# Replacements in a minibinder against argininosuccinate synthase

The target was argininosuccinate synthase.

Target sequence: MKIVIANESHYKYAQIISDTITESAKVRGTGIAQRTPEYIIKRLQNGNAVIALDGEKFAGFCYIEVWGNKNFVANSGLIVHPDFRKQGLAKKIKKAVFELSKKKFPDAKIFGITTGLPVMKMNYELGYKPVTFSELTDDPEFWKGCQTCKNFDILTRTERKMCLCTGMLYDPEASKYKSRKLNGKAFQRLKEMKQNLFLKKKNK

Starting binder: QITEDEILDIFEKYATKLFEHFIDEDFDEEEKERFFKFLVDLFFNIVEQAEGFSLEELEEFFAQLVEQMIKEADQYQ

Folding the sequences together gives this model.
């Protein structure tokens, strides 16, 4: 298994990448927009994508989007071909594109919107934190995609207070993160919950 | 108006469900700690955005969120 920065030698994978993204979007219904093969080829040209290959077989893909006049970048289109799932490949691809993002855009905040717990966990391990949407880019082109999401009615119904998508942010100036304050009873209750949860066994 | 205990009851319910679904014997203590801290950060970030919600609306939101998280997990495993 090889994970590399994509280039023009990978154009032959544009259709299977597009198809795999489209299929993933149908299952999730949120957080990932359709991409044409032409759009994918453009991402391969820019050096802003990583591709995973097993020999010549397509295994996975992710790319960088630049938003907010280069103040923000997103890692988008994270997908693993069904034949290569359950091998930890998504985490390796996400790590690779995250490191590429830091190298190419060292002053940018790195963010994502996701509905999937595995992506949230990978992001949290990399140093992302859950944030409000007001802390993300205000670029209207980025938010345009929310109109095609099945959760768009939740935003409308709640007058834009709530969404099932989770925003996560990596700030290169991590010292700006503030700890949440809880009263003593709340803190003690969370501590007890943690202890009880850590004793549980998976029964599935 | 939702009390702090009611908020913590919702958190306990859904954190328990996520732990039961995603925790297995391969998680070491550091991974469990990180996962719990992530769930606390996620949950309270949502609660802070949910000003004006009834208790029923907040629970329904978390029920849908957790259902979606579980459904999508199979794509990345």
């Amino acid at each position: 298994m090889k994970i590399v920065i994509a280039n023009e030698s990978h154009y032959k994978y544009a259709q299977i990448i597009s198809d795999t993204i489209t299929e993933s979007a149908k299952v999730r219904g949120t957080g990932i927009a359709q991409r044409t093969p032409e759009y994918i080829i453009k991402r391969l040209q820019n050096g802003n994508a990583v591709i995973a290959l097993d020999g010549e077989k397509f295994a996975g893909f992710c790319y960088i989007e630049v938003w907010g006049n280069k103040n923000f970048v997103a890692n988008s289109g994270l997908i693993v071909h069904p034949d290569f799932r359950k091998q930890g490949l998504a985490k390796k691809i996400k790590k690779a594109v995250f490191e590429l993002s830091k190298k190419k855009f060292p002053d940018a905040k790195i963010f994502g919107i996701t509905t999937g717990l595995p992506v949230m966990k990978m992001n949290y391990e990399l140093g992302y934190k859950p944030v409000t949407f007001s802390e993300l880019t205000d670029d209207p082109e980025f938010w345009k995609g929310c109109q095609t999401c099945k959760n768009f009615d939740i935003l409308t119904r709640t007058e834009r207070k709530m969404c099932l998508c989770t925003g996560m942010l990596y700030d290169p100036e991590a010292s700006k993160y503030k700890s949440r304050k809880l009263n003593g009873k709340a803190f003690q209750r969370l501590k007890e919950m943690k202890q009880n949860l850590f004793l549980k066994k998976k029964n599935k | 108006q939702i009390t702090e205990d009611e908020i913590l009851d919702i958190f306990e319910k859904y954190a328990t469900k996520l732990f039961e679904h995603f925790i297995d014997e391969d998680f070491d203590e550091e991974e469990k700690e990180r996962f719990f801290k992530f769930l606390v950060d996620l949950f309270f970030n949502i609660v802070e955005q949910a000003e004006g919600f009834s208790l029923e609306e907040l629970e329904e939101f978390f029920a849908q969120l957790v259902e979606q998280m579980i459904k999508e997990a199979d794509q990345y495993q």

All structures and binding changes here came from a model's assessment of each variant's predicted interface, not from measurements.

## Lysine 32 to histidine, phenylalanine 44 to glutamine, glutamine 49 to leucine, glutamate 72 to tyrosine

This mutant was predicted to bind far more weakly than the starting design, which remained the baseline. Binder Glu72 had hydrogen-bonded to target Thr115, and binder Lys32 to the backbone of target Phe198. The binder's Phe44 and Gln49 had rested against target Arg180 and Thr132, respectively. The mutant could not be placed reliably, so its new contacts were unknown.

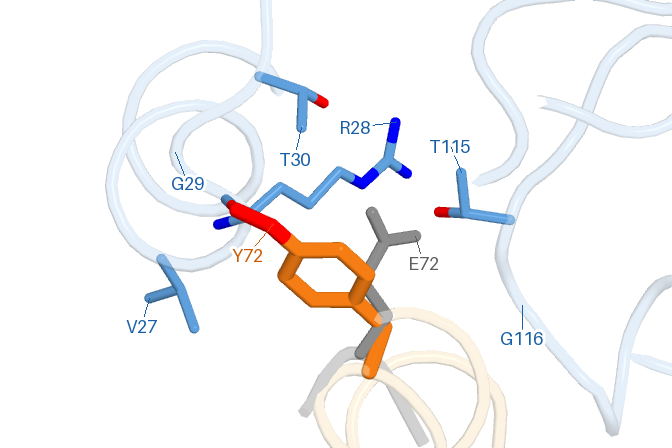
Glutamate 72 to tyrosine near target Arg28 and Thr115, with the old side chain gray, the new one orange and target residues blue. Each close-up shows one of several predicted models, with close polar atoms joined by dashes; a bond that most other predictions lack is treated as absent in the text.

## Leucine 8 to lysine, glutamate 12 to alanine, aspartate 24 to proline, glutamine 49 to tyrosine

Predicted affinity was far lower, and the baseline stood. Binder Leu8 had nestled among target Ala186, Arg189, Leu190 and Met193, while binder Glu12 paired with that arginine. No trustworthy arrangement emerged, but adding a positive charge to this largely greasy patch while removing an acid plausibly hurt.

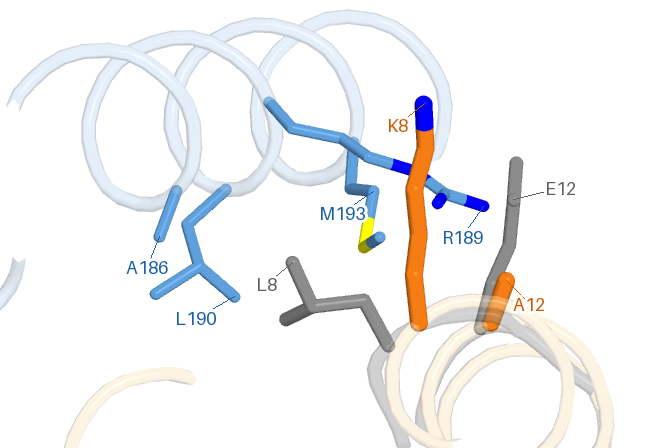
Leucine 8 to lysine and glutamate 12 to alanine, overlaid on the baseline pose beside target Arg189 and Met193.

## Leucine 8 to aspartate, phenylalanine 38 to valine, glutamine 68 to asparagine, methionine 69 to leucine

The calculation strongly disfavored this set, and it was dropped. Binder position 8 again received a charge. The binder's Phe38 and Met69 had both covered target Leu117 and Met120, and its Gln68 had touched target Thr115. Lost hydrophobic contact was a reasonable guess, though the modelled complex was too uncertain to confirm it.

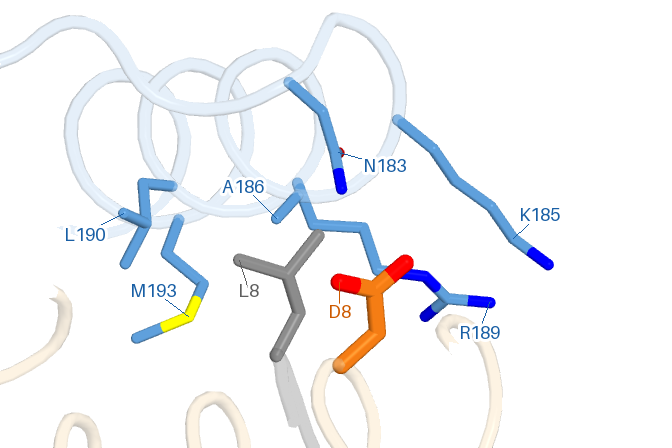
Leucine 8 to aspartate near target Ala186, Arg189 and Leu190.

## Phenylalanine 11 to alanine, glutamate 20 to aspartate, phenylalanine 38 to leucine, glutamine 77 to methionine

Predicted affinity hardly moved, so the baseline was retained. Binder Ala11 lost contact with target Leu190, and binder Asp20 lost the salt bridge to target Lys200. Binder Leu38 covered less of the target than phenylalanine but still met Met120 and Tyr124. New contacts, including binder Met77 against target Pro118, may have compensated.

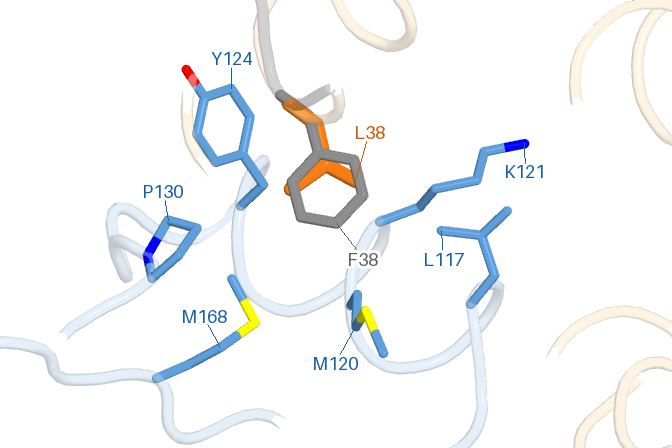
Phenylalanine 38 to leucine among target Met120, Lys121 and Tyr124.

## Glutamate 12 to arginine, lysine 32 to valine, alanine 50 to valine, glutamate 51 to phenylalanine

This mutant underperformed in silico and was discarded. Binder Arg12 still touched target Met193 but could not form a salt bridge with target Arg189. Binder Val32 lost the hydrogen bond to target Phe198. These polar losses may have outweighed the closer fit of binder Val50 against target Met162.

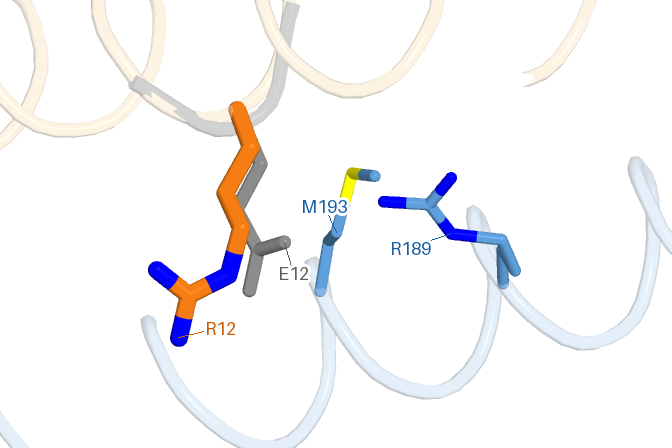
Glutamate 12 to arginine beside target Arg189 and Met193.

## Phenylalanine 27 to tyrosine, phenylalanine 38 to leucine, glutamate 48 to isoleucine

Predicted to bind more tightly, this mutant became the baseline. Binder Tyr27 gained a hydrogen bond to target Lys121, and binder Leu38 settled against target Met120, Lys121 and Tyr124. Binder Ile48 gave up the salt bridge to target Arg180. Leu38 had also appeared in a neutral mutant, so it could not take sole credit.

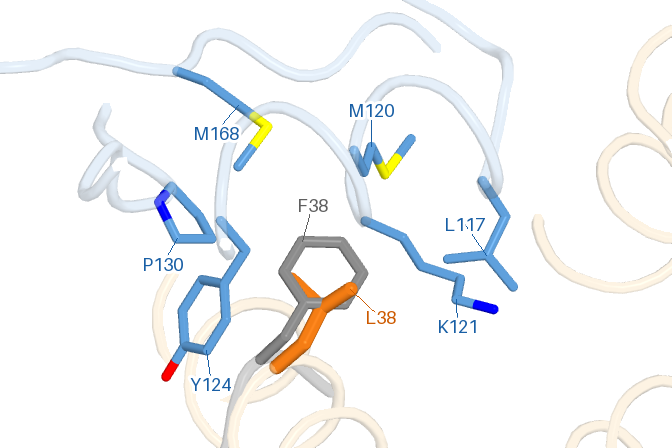
Phenylalanine 38 to leucine, with target Leu117, Met120, Lys121 and Tyr124.

## Phenylalanine 19 to isoleucine, tyrosine 27 to aspartate, leucine 42 to isoleucine, alanine 73 to lysine

The calculation favored this set, and all four replacements were carried forward. Binder Ile19 kept its hold on target Leu197 and Phe198. However, binder Asp27 lost the recent hydrogen bond, Ile42 retained only target Pro130, and Lys73 merely grazed target Pro118. The benefit may have been indirect, as the binder's Leu18, Phe22 and Ile23 gained hydrophobic contacts with target Leu117, Pro118 and Phe198, respectively.

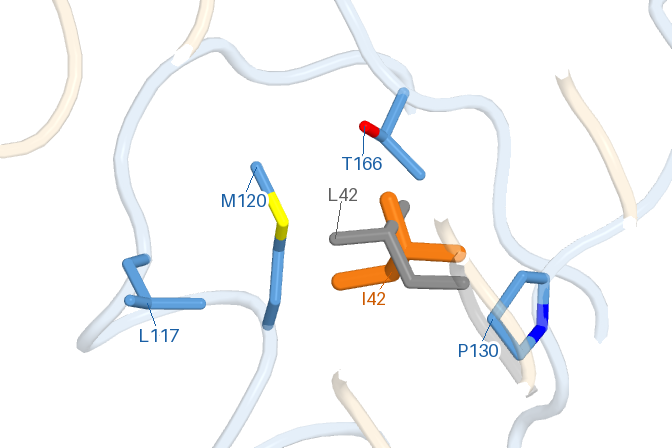
Leucine 42 to isoleucine near target Met120, Pro130 and Thr166.

## Arginine 34 to tyrosine, leucine 38 to tyrosine, aspartate 74 to glutamate

Predicted affinity fell sharply, and nothing was kept. Binder Tyr34 lost arginine's salt bridge to target Glu125, while binder Glu74 made no lasting contact. Binder Tyr38 exchanged target Met120 for Leu117. Since phenylalanine had fitted there earlier, the hydroxyl may have been more troublesome than the ring.

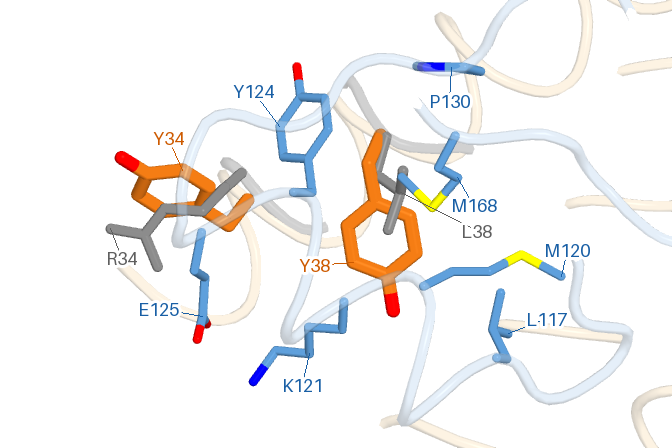
Leucine 38 and arginine 34, each to tyrosine, near target Met120, Tyr124 and Glu125.

## Threonine 16 to lysine, glutamate 25 to aspartate, arginine 34 to glutamate, glutamine 77 to asparagine

This mutant roughly matched the baseline in silico and was not adopted. Binder Lys16 still touched target Leu197, and binder Asn77 added a backbone hydrogen bond to target Lys86. Binder Glu34 lost the bridge to target Glu125, suggesting that this loss alone had not sunk the previous mutant.

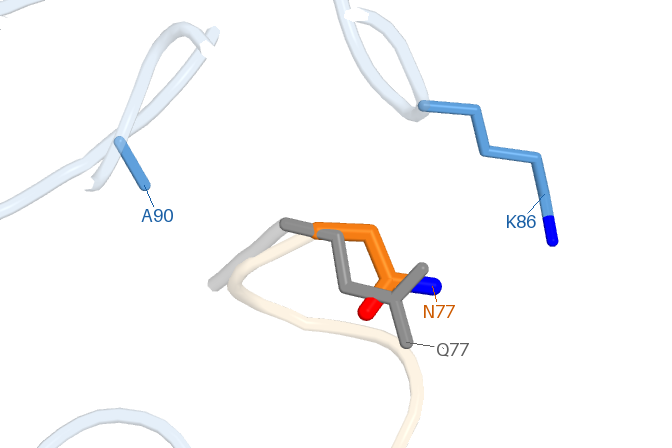
Glutamine 77 to asparagine beside target Lys86 and Ala90.

## Isoleucine 7 to leucine, isoleucine 48 to glutamate, leucine 65 to methionine, glutamine 75 to leucine

Predicted affinity was higher, making this the new baseline. Restoring binder Glu48 recovered the salt bridge to target Arg180. Binder Leu75 traded a hydrogen bond to target Ser24 for broader packing across the target's Ser24, Val27 and Arg28. Either could have helped. Binder Leu7 stayed off the interface, and binder Met65 only brushed target Leu164.

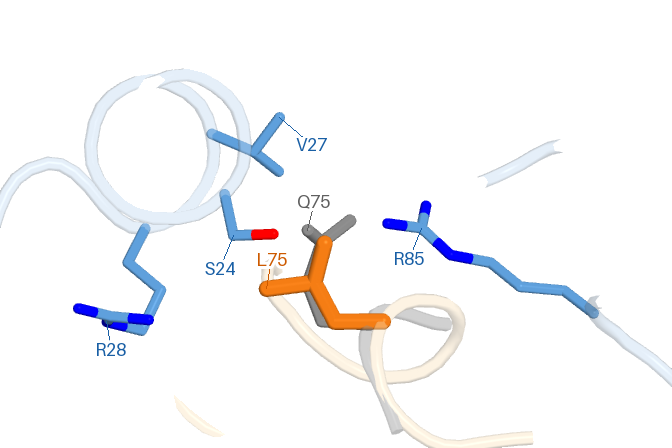
Glutamine 75 to leucine beside target Ser24, Val27 and Arg28.

## Leucine 38 to glutamate, aspartate 41 to glutamate, glutamate 57 to aspartate

This combination was predicted to bind much more weakly and was rejected. Binder Glu38 lost contact with target Met120 and Lys121, probably because a carboxylate suited that hydrophobic site poorly. Binder Glu41 kept its hydrogen bond to target Tyr124 but lost the bridge to target Arg180. The shorter binder Asp57 no longer paired with target Arg157.

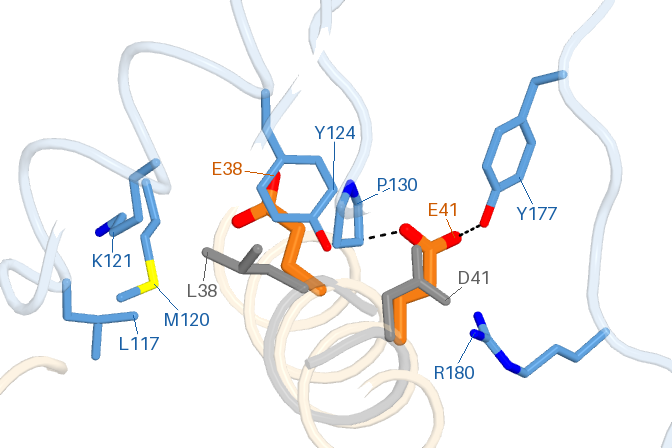
Aspartate 41 and leucine 38, each to glutamate, near target Met120, Tyr124 and Arg180.

## Glutamate 33 to alanine, leucine 38 to tyrosine, aspartate 41 to leucine, asparagine 45 to serine

The mutant underperformed badly in silico, leaving the baseline in place. Binder Tyr38 again missed target Met120. The binder's Ala33 and Leu41 could not form the salt bridges to target Lys194 and Arg180, and its Ser45 lost asparagine's hydrogen bonds to the target backbone at Val131 and Thr132. Several losses may have added up.

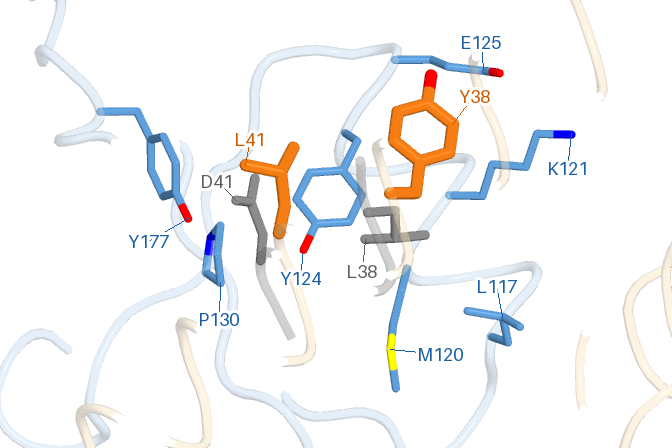
Leucine 38 to tyrosine and aspartate 41 to leucine near target Lys121, Tyr124 and Tyr177.

## Lysine 37 to leucine, aspartate 41 to serine, isoleucine 46 to methionine, glutamate 57 to glutamine

The calculation was essentially indifferent, and the baseline stayed. The binder's Ser41 and Gln57 lost their bridges to target Arg180 and Arg157. Binder Leu37 drew back from target Tyr124, while binder Met46 stayed against target Met162. Tolerance at positions 41 and 57 pointed toward position 38 in the previous two mutants, without isolating it.

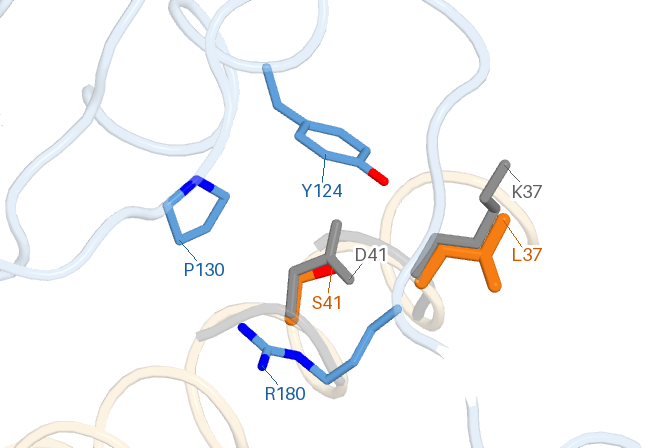
Aspartate 41 to serine and lysine 37 to leucine near target Tyr124, Pro130 and Arg180.

## Glutamate 12 to tyrosine, glutamine 64 to tryptophan, tyrosine 76 to alanine, glutamine 77 to serine

Lower predicted affinity ruled this mutant out. Binder Tyr76 had lain against target Leu78, Pro118 and Val119, a hydrophobic patch that alanine no longer reached. Binder Tyr12 gained target Leu197 but forfeited the bridge to target Arg189. Binder Trp64 kept its contact with target Leu164, while binder Ser77 only skimmed target Lys86.

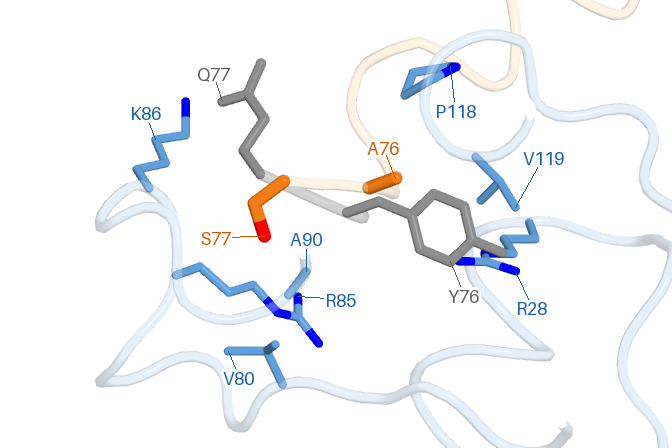
Tyrosine 76 to alanine and glutamine 77 to serine near target Lys86, Pro118 and Val119.

## Glutamate 33 to valine, phenylalanine 36 to leucine, glutamine 64 to methionine, leucine 75 to valine

Weaker binding was predicted, and these replacements were set aside. Binder Phe36 had spanned target Leu190, Met193, Lys194 and Phe198, whereas leucine reached only Lys194. Binder Val33 lost the bridge to that lysine, and binder Val75 lost target Ser24. Binder Met64 still met target Leu164, so the smaller side chains seemed the likelier cause.

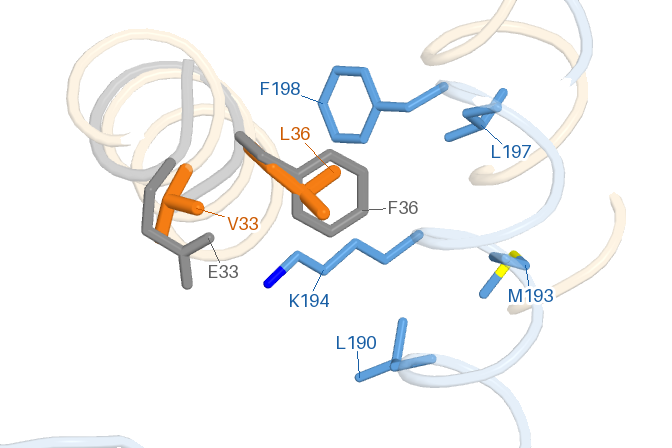
Phenylalanine 36 to leucine and glutamate 33 to valine near target Leu190, Lys194 and Phe198.

## What the predictions favored

The best design was predicted to bind far more tightly than the start. It differed by Leu7, Ile19, Asp27, Leu38, Ile42, Met65, Lys73 and Leu75.

Final binder: QITEDELLDIFEKYATKLIEHFIDEDDDEEEKERFFKLLVDIFFNIVEQAEGFSLEELEEFFAQMVEQMIKEKDLYQ

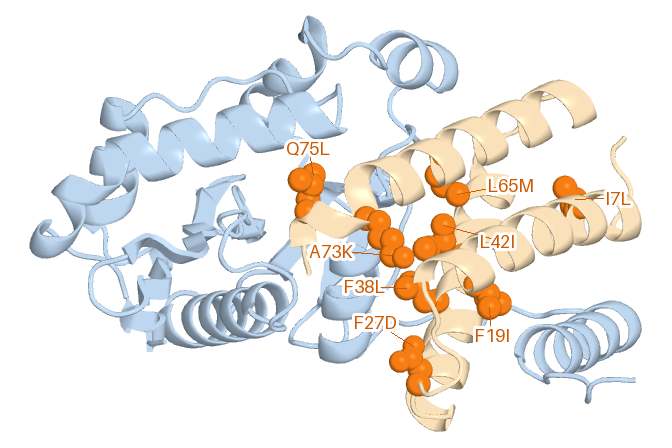
The final complex, with the target pale blue, the binder pale orange and side chains differing from the start as orange spheres.

Because replacements came in groups, preferences at single positions remained inferences. The predictions favored hydrophobic coverage: binder Leu8, Ile19 and Phe36 along the target helix from Ala186 to Phe198, leucine or phenylalanine at binder position 38 against target Met120 and Tyr124, binder Leu75 by target Val27, and binder Tyr76 over target Pro118. They also favored acids at binder positions 12, 33 and possibly 48, facing target Arg189, Lys194 and Arg180, with binder Asn45 hydrogen-bonding to the target backbone.

Salt bridges from binder positions 34, 41 and 57 appeared more dispensable. The calculation disfavored combinations that put a charge at binder position 8, placed glutamate, tyrosine or valine at 38, removed the acid at 12 or 33, or shrank the aromatics at 36 and 76.